The binder covers a patch of the target where a few β-strands meet the loops around them. The strands present acidic and basic side chains alongside nonpolar ones, and the loops add a tryptophan, a phenylalanine and several polar residues. This surface belongs to the MsrB domain of the peptide methionine sulfoxide reductase MsrA/MsrB from Streptococcus pyogenes serotype M3, an enzyme that repairs oxidized methionine.

The target sequence is: ATEIKAKLSADEYRVTQKNETEKAFSNRYWDSFDAGIYVDVVTGEPLFSSKDKFESGCGWPSFSRPISPDVVRYKEDKSFNMTRTEVRSRSGNSHLGHVFTDGPKDQGGLRYCINSLSITFIPK

The binder is a nanobody of 116 residues, which starts as: EVQLVESGGGLVQPGRSLTLSCAASGFTVSDYDMGWYRQAPGKQRELVAAIIGRITSYADSVKGRFTISRDNAKNSIYLQMNSLRPEDTALYYCAAKNPMSTKMYWGQGTQVTVSS

A model of the two together, with the target as the first chain:
């Protein structure tokens, strides 16, 4: 925790470690489609590829799949008698965002809605 | 900073009505999942009503008697409580959560006591 806190900005820490979020349509990657990969802000492990990024209208960067199925973990998120699926990074145990089943059907039907503060972009 | 301030609780007779208010600051109420929970002495906190986007939902025990609403201009939510019963006696909490996070924010609570 102390090591992670020293490495991350205050906002990065709150989102990844305290499960907070950032403002829709006002975050670094929500409208970026540059070629490259998105890595765990804590560990640098690759998490998402620009090839899987799509415009969803949700206000945060959206991906159809992780770069590999093993780089993320899933956790139930129950509140207000609803169940959503939280996505966390394998390597950093960072809060990344949520996965929904309303994604593009020709790409598997999933939408990974990810906080920009949980990832860093590495251009190709 | 997210803050929730409840008001409107009190002592009322069975069958009467009461309106609870929750004033929010630090976020826009229409962007968050919001609701009312209650906790009676010796019981677990339970969801009473939720407003998520344009959809409302209610605990079975309060359906038809309670109505949750949102006023975007006042950045507030309300709970209209009709036909109150002694079993509605509880500390009522406003709750909020950004749908992209797992963190719940809670108000301090407002007491509702339904008694003769």
């Amino acid at each position: 925790a102390t090591e992670i806190k020293a490495k991350l900005s205050a906002d990065e820490y709150r989102v990844t470690q305290k499960n907070e979020t950032e403002k829709a349509f006002s975050n670094r990657y929500w409208d970026s489609f540059d070629a490259g990969i998105y890595v765990d802000v804590v560990t640098g492990e690759p998490l998402f590829s620009s090839k899987d990024k799509f415009e969803s209208g949700c206000g945060w960067p959206s991906f159809s799949r992780p770069i590999s199925p093993d780089v993320v973990r899933y956790k139930e998120d129950k509140s207000f008698n609803m169940t959503r699926t939280e996505v966390r990074s394998r390597s950093g145990n960072s809060h990344l965002g949520h996965v929904f089943t309303d994604g593009p059907k020709d790409q598997g039907g999933l939408r990974y809605c990810i906080n920009s503060l949980s990832i860093t972009f590495i251009p190709k | 900073e997210v803050q929730l301030v409840e008001s409107g609780g009190g002592l009322v007779q069975p069958g009467r009505s009461l309106t609870l208010s929750c004033a929010a600051s630090g976020f826009t109420v229409s962007d968050y999942d919001m609701g009312w929970y209650r906790q009676a002495p010796g019981k677990q906190r339970e969801l009473v009503a939720a407003i998520i986007g344009r959809i409302t939902s209610y605990a079975d025990s309060v359906k038809g008697r309670f109505t949750i609403s949102r006023d975007n201009a006042k950045n507030s939510i309300y709970l209209q409580m009709n036909s109150l019963r002694p079993e509605d006696t509880a500390l009522y909490y406003c709750a909020a959560k950004n749908p992209m996070s797992t963190k719940m924010y809670w108000g301090q609570g407002t007491q509702v006591t339904v008694s003769s």

Residues are numbered sequentially along each chain, without an antibody numbering scheme. All the structures and binding outcomes here come from computation, and none has been measured. Each trial makes a replacement in the best design so far, the incumbent, and is judged against it. The starting nanobody has no reliably predicted position on the target, so its side chains cannot be assigned contacts.

The first trial, Ile52Leu in the binder's CDR2, leaves predicted affinity about where it was. The two side chains share their size and hydrophobicity and differ in where they branch. Neither version is placed reliably on the target, and the starting design remains the incumbent.

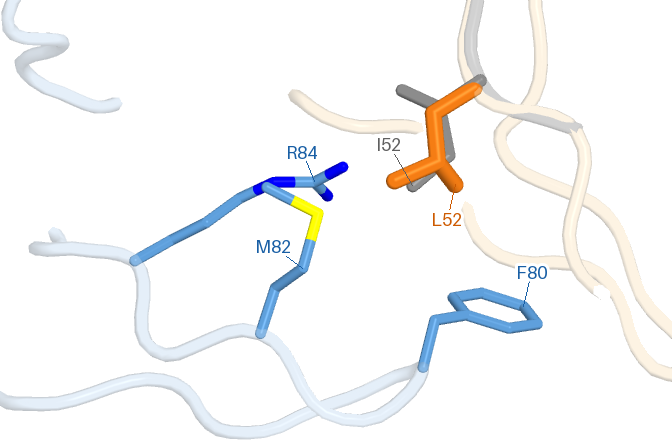
Ile52Leu, with the old binder laid onto the new pose, showing the old side chain in gray, the new one in orange and target Phe80, Met82 and Arg84 in blue. Dashes in these pictures mark polar contacts in a single prediction; some don't hold up in repeat predictions, and the text doesn't count them.

Ala96Trp, at the base of CDR3, is predicted to diminish binding. A methyl group gives way to the largest aromatic side chain, which may crowd the foot of the loop, though there is no dependable geometry to confirm that. Alanine stays.

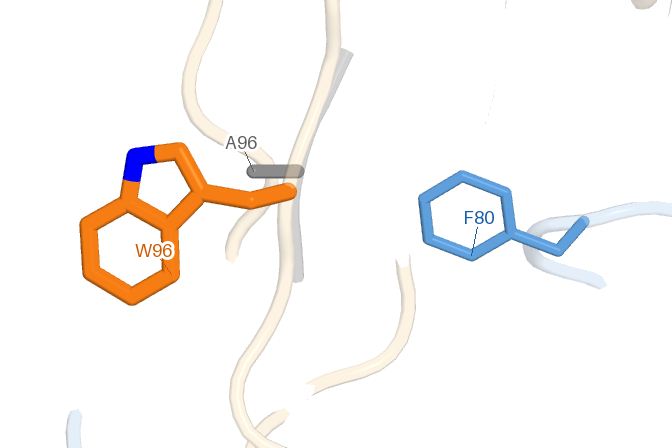
Ala96Trp, shown with target Phe80.

With Lys103Arg, further along CDR3, predicted affinity decreases slightly, and the lysine is kept. The positive charge survives, but a compact amine becomes a broad, flat guanidinium. The complex is too uncertain to show why that should matter.

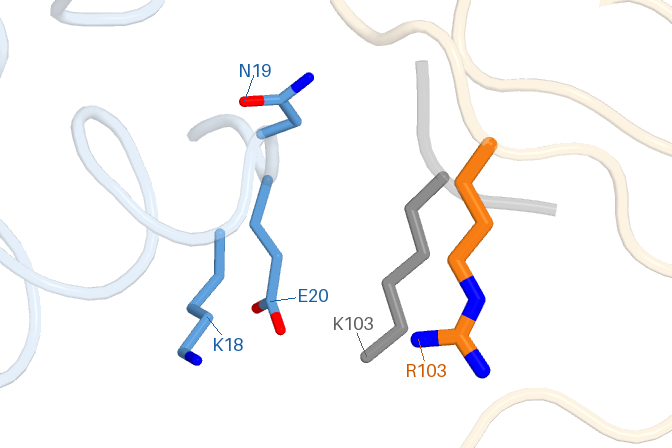
Lys103Arg, with target Lys18, Asn19 and Glu20.

Lys97Tyr in CDR3 makes little difference to predicted binding and is not carried forward. Exchanging a flexible cation for a neutral aromatic ring is a substantial chemical change, but with neither design convincingly docked, the tie says little about what this position touches.

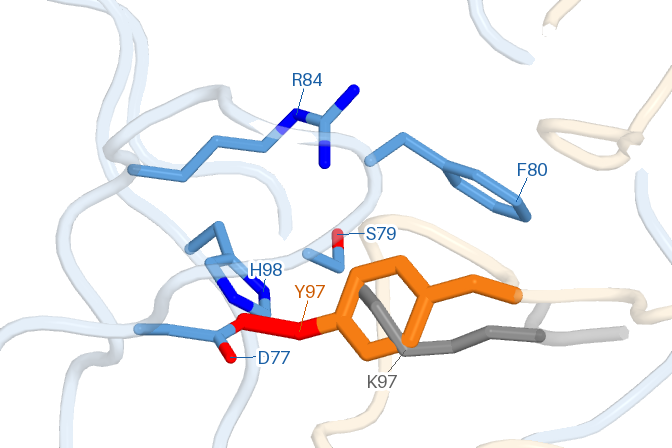
Lys97Tyr, with target Asp77, Ser79, Phe80, Arg84 and His98.

At the same position, Lys97Arg is predicted to diminish binding, so lysine stays again. Arginine keeps the charge and fares worse, whereas tyrosine removes it at no evident cost. Charge alone therefore cannot explain the pair, and there are no trustworthy contacts to supply another reason.

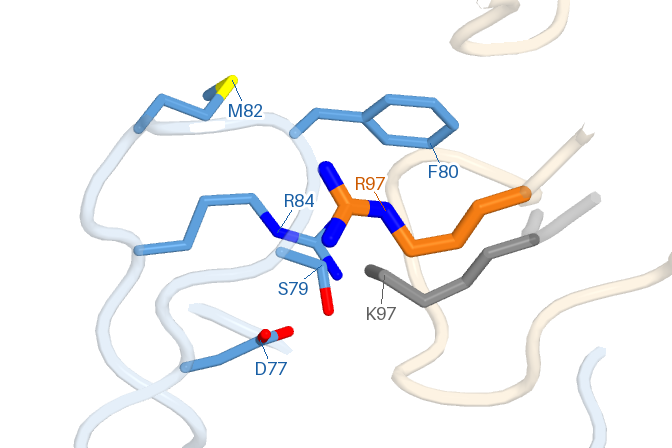
Lys97Arg, with target Asp77, Ser79, Phe80, Met82 and Arg84.

Predicted affinity decreases with Met100His, in the middle of CDR3, and the replacement is dropped. A flexible, nonpolar thioether becomes a rigid, polar ring. The placement is still unresolved, so a need for hydrophobicity here is only a possibility.

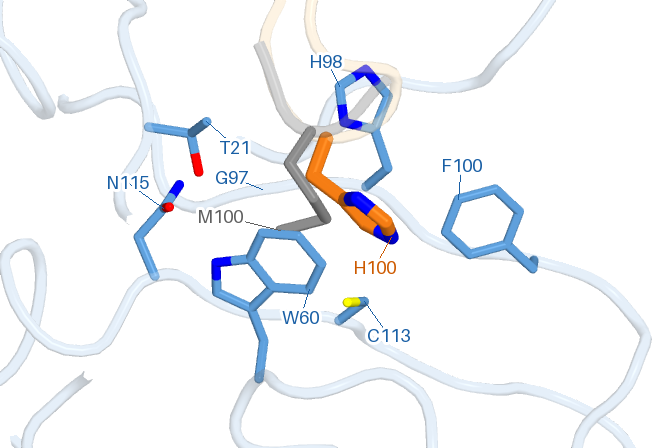
Met100His, with target residues including Thr21, Trp60, Cys113 and Asn115.

Met34Ile in CDR1 leaves predicted affinity essentially unchanged, and the incumbent stands. This position usually points into the core of a nanobody, where one hydrophobic residue can often substitute for another. The binder still finds no definite orientation on the target.

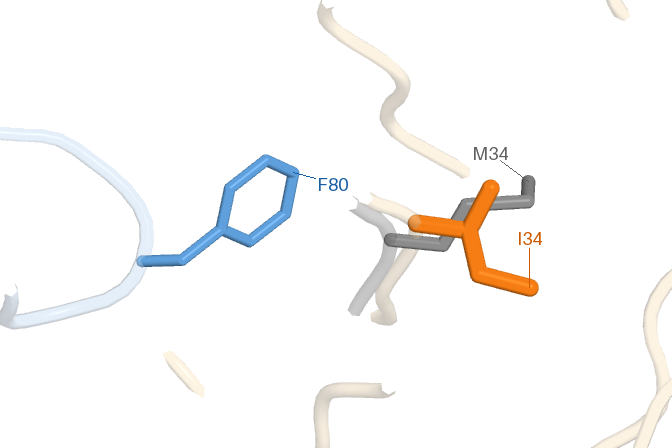
Met34Ile, shown with target Phe80.

Back in CDR3, Met100Ile is predicted to bind about as well as the incumbent, which keeps its methionine. Set beside the histidine result, this suggests that the position tolerates a change of shape if the side chain stays nonpolar. That inference comes from chemistry alone, since the docking remains uncertain.

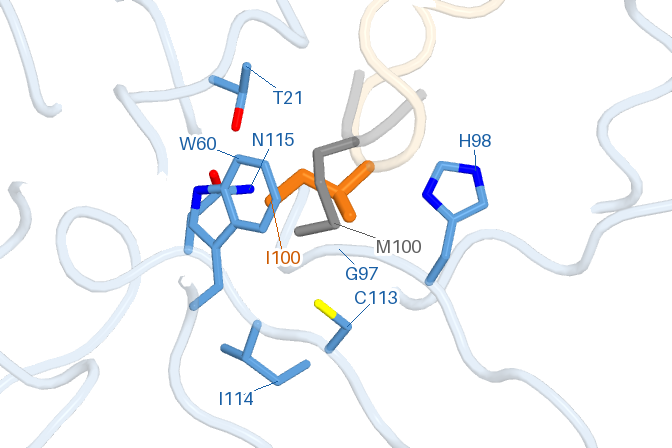
Met100Ile, with target residues including Trp60, Cys113, Ile114 and Asn115.

The next trial, Thr102Ile in CDR3, is predicted to diminish binding. Isoleucine preserves the β-branch but puts an ethyl group in place of the hydroxyl. Either the lost hydrogen bonding or the added bulk could be responsible, and no reliable structure separates them. Threonine is retained.

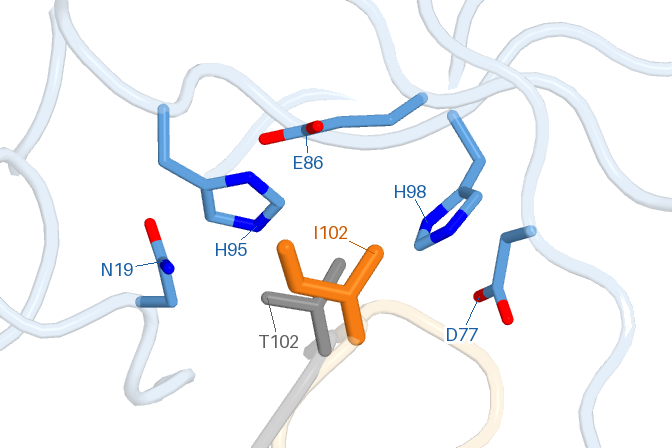
Thr102Ile, with target Asn19, Asp77, Glu86, His95 and His98.

When CDR3 takes Met100Thr, predicted affinity decreases, and methionine again stays. Threonine branches like isoleucine but is smaller and more polar. Although contacts still cannot be assigned, the variants at this position agree: both polar replacements lose ground, while the hydrophobic one holds level.

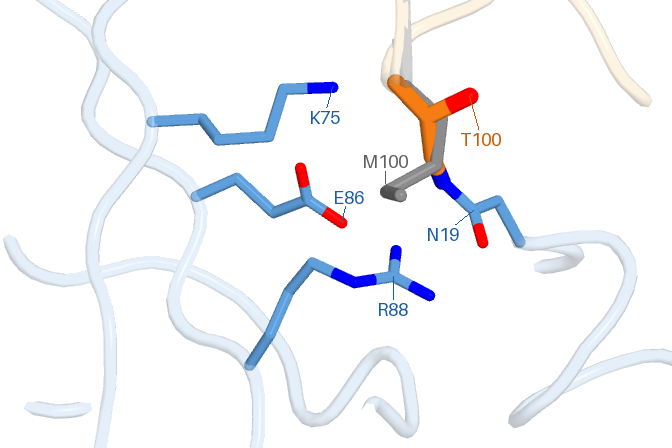
Met100Thr, with the old binder laid onto the new pose and target Asn19, Lys75, Glu86 and Arg88 drawn.

Ala96Val has no appreciable effect on predicted binding and is not adopted. The base of CDR3 seems to accommodate a modest increase in size, though not one as great as tryptophan. The binder's position on the target remains ill defined.

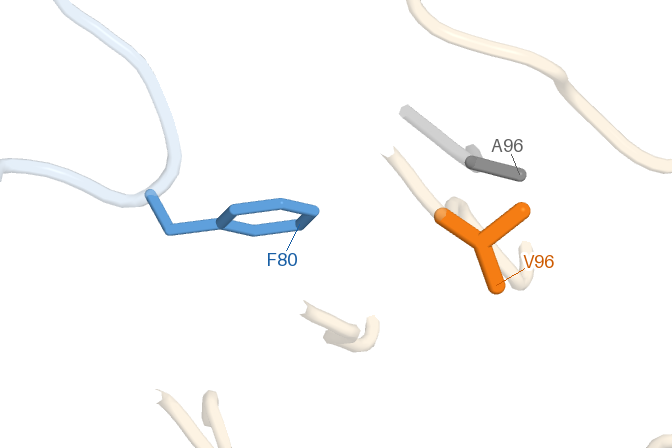
Ala96Val, shown with target Phe80.

In CDR1, Asp33Ile is predicted to diminish binding, so the aspartate remains. Replacing a carboxylate with a branched hydrocarbon removes any chance of pairing with a basic target residue. That is a plausible cost, but neither design is placed well enough to demonstrate it.

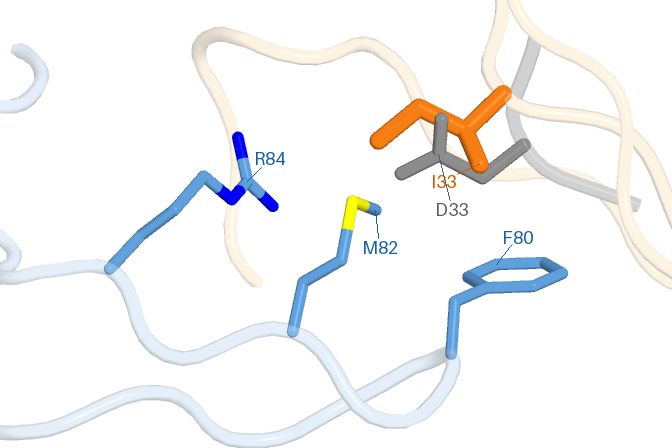
Asp33Ile, with target Phe80, Met82 and Arg84.

Asn98His in CDR3 is predicted to boost binding, and this design becomes the incumbent. For the first time the nanobody has a credible position on the target, with its new histidine resting against target Thr21 and Trp60, both in loops. An imidazole offers a broader face to a tryptophan than an amide does, which may help CDR3 settle. Because the preceding design has no defined contacts, the two side chains cannot be compared directly.

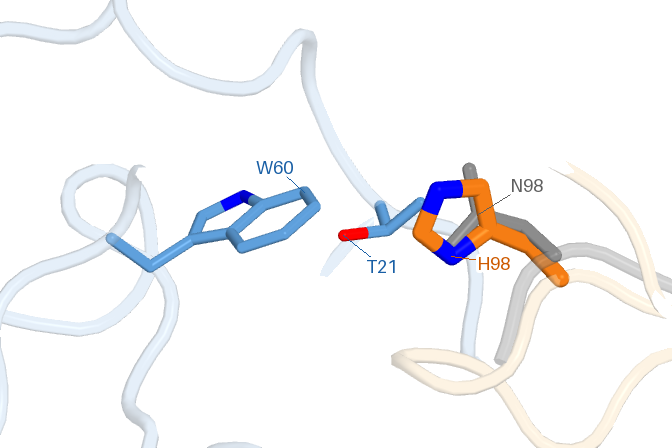
Asn98His, with target Thr21 and Trp60.

Predicted affinity decreases when Ala50Val is made in CDR2 of this new incumbent. Both alanine and valine lie against target Phe80, so the extra methyl groups find no new partner. Elsewhere, binder Lys97 gains a hydrogen bond to target Ser79, binder Thr102 meets target Asn19, and binder Tyr105 forms a hydrogen bond to target Glu20. These additions do not explain a loss. One possibility is that valine leaves less room for the target's phenyl ring and shifts the fit. Alanine is kept.

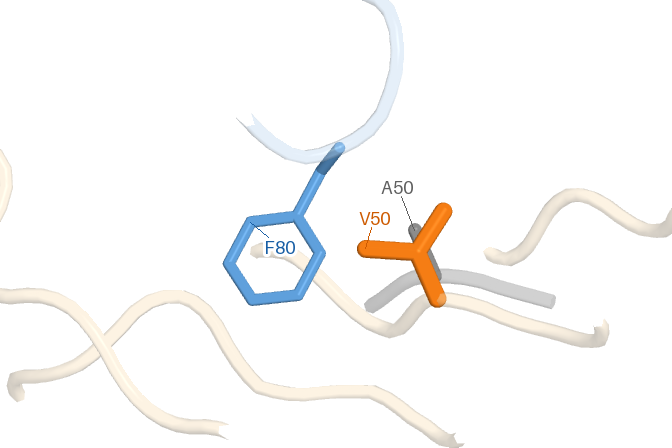
Ala50Val, shown with target Phe80.

With Pro99Ile in CDR3, predicted affinity increases greatly, and the replacement joins the histidine in a new incumbent. The proline's contact was a backbone hydrogen bond to target His98. Isoleucine preserves that bond and also lays its side chain against target Arg84 and Phe100, both on strands. A branched hydrocarbon suits a phenyl ring and the aliphatic stem of an arginine, and removing the proline ring also frees the backbone.

The neighbours respond as well. Binder Met100 now touches target Asn115 and makes a backbone hydrogen bond with it, while binder Lys97 gains a hydrogen bond to target Ser79 and no longer sits close to the like charge of target Arg84. The gain probably reflects both the new nonpolar contact and a better seated loop.

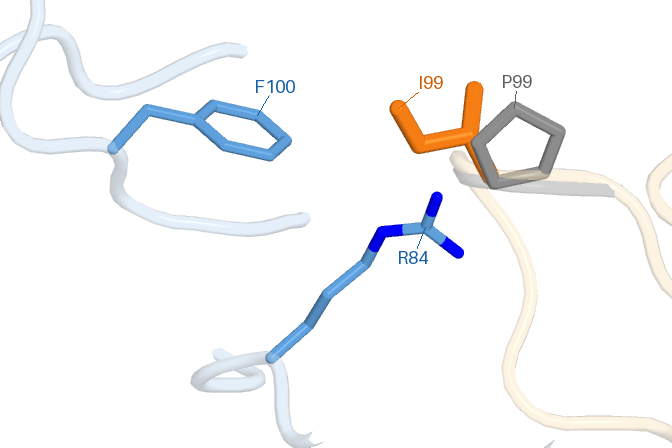
Pro99Ile, with target Arg84 and Phe100.

His98Asn in the binder's CDR3 is predicted to boost binding slightly, making this the incumbent. The restored asparagine keeps the contact with target Thr21 but gives up the one with target Trp60, so the contacts do not account for the small gain. Histidine is favored when the binder has proline at 99, and asparagine narrowly when it has isoleucine. Perhaps the histidine steadies a loop that no longer needs its help once the isoleucine is there.

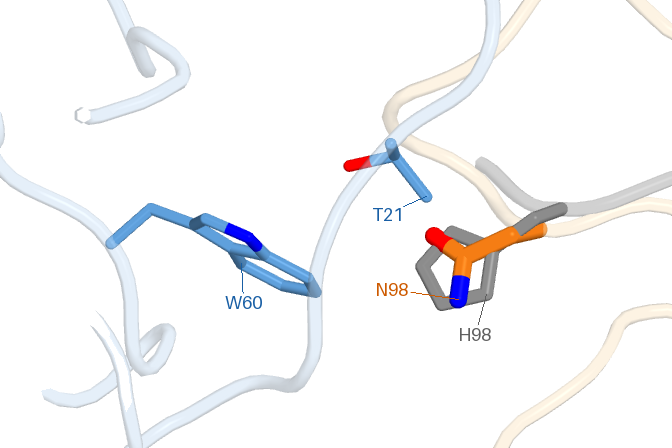
His98Asn, with target Thr21 and Trp60.

Tyr105Glu, at the end of CDR3, leaves predicted affinity much the same and is not taken up. The tyrosine only grazes target Glu20, and the glutamate has no persistent partner. Binder Asn98 and Ile99 both pick up contact with target Trp60, without a net benefit. Position 105 appears to lie at the margin of the interface, where even this large chemical change matters little.

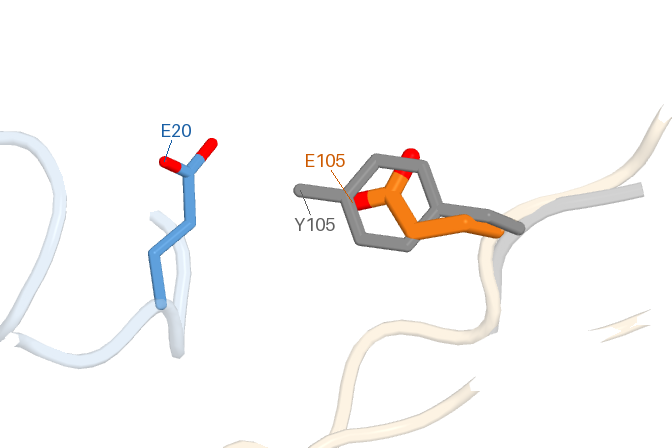
Tyr105Glu, shown with target Glu20.

The best design overall is the one produced by His98Asn: EVQLVESGGGLVQPGRSLTLSCAASGFTVSDYDMGWYRQAPGKQRELVAAIIGRITSYADSVKGRFTISRDNAKNSIYLQMNSLRPEDTALYYCAAKNIMSTKMYWGQGTQVTVSS

Since binder position 98 has returned to asparagine, this design differs from the start only by Pro99Ile. Its predicted affinity is far higher, and that increase can be credited to the single replacement. The modelled interface is moderately confident, so its finer details deserve some caution.

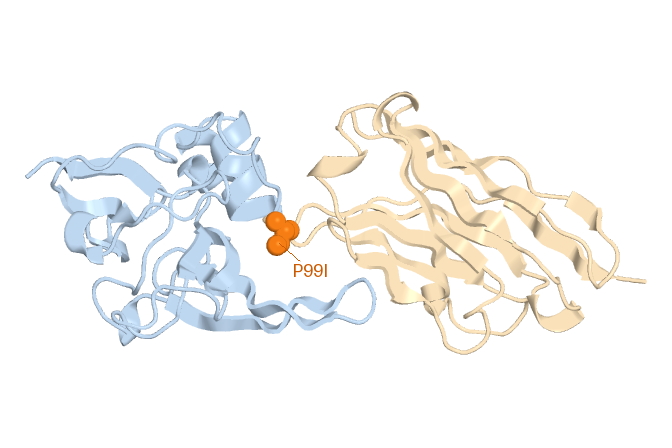
The whole final complex, with the target in pale blue, the binder in pale orange and the side chain that differs from the start, Ile99, as orange spheres.

What the predictions favor against this target is, above all, a CDR3 with a hydrophobic middle. Binder Ile99 covers target Arg84 and Phe100, while binder Met100 nestles among target Thr21, Trp60, Cys113, Ile114 and Asn115. Backbone hydrogen bonds tie this stretch to target His95, His98 and Asn115. Position 99 does much better with isoleucine than proline, and position 100 appears to want a sizeable nonpolar side chain, although its variants were compared only before the binder had a defined placement.

Polar partners surround that centre. Binder Asp33, Lys97 and Lys103 form salt bridges with target Arg84, Asp77 and Glu20, respectively, and binder Thr102 hydrogen bonds to target Asn19. In hindsight, these contacts may explain why isoleucine is disfavored at 33 and 102, though the tie with tyrosine leaves the need for a charge at 97 unproven. A further nonpolar contact centres on target Phe80, which is cradled by binder Asp33, Ala50, Ala95 and Met104 together with the framework residues Tyr37 and Leu47.

The predictions thus favor keeping binder position 50 small, 33 acidic and 102 small and polar. They argue against histidine or threonine at 100, tryptophan at 96, and arginine in place of lysine at 97 or 103. They allow some latitude at 34, 52 and 105, while the preferred residue at 98 depends on its neighbour, so an early gain there is worth retesting once the loop has changed.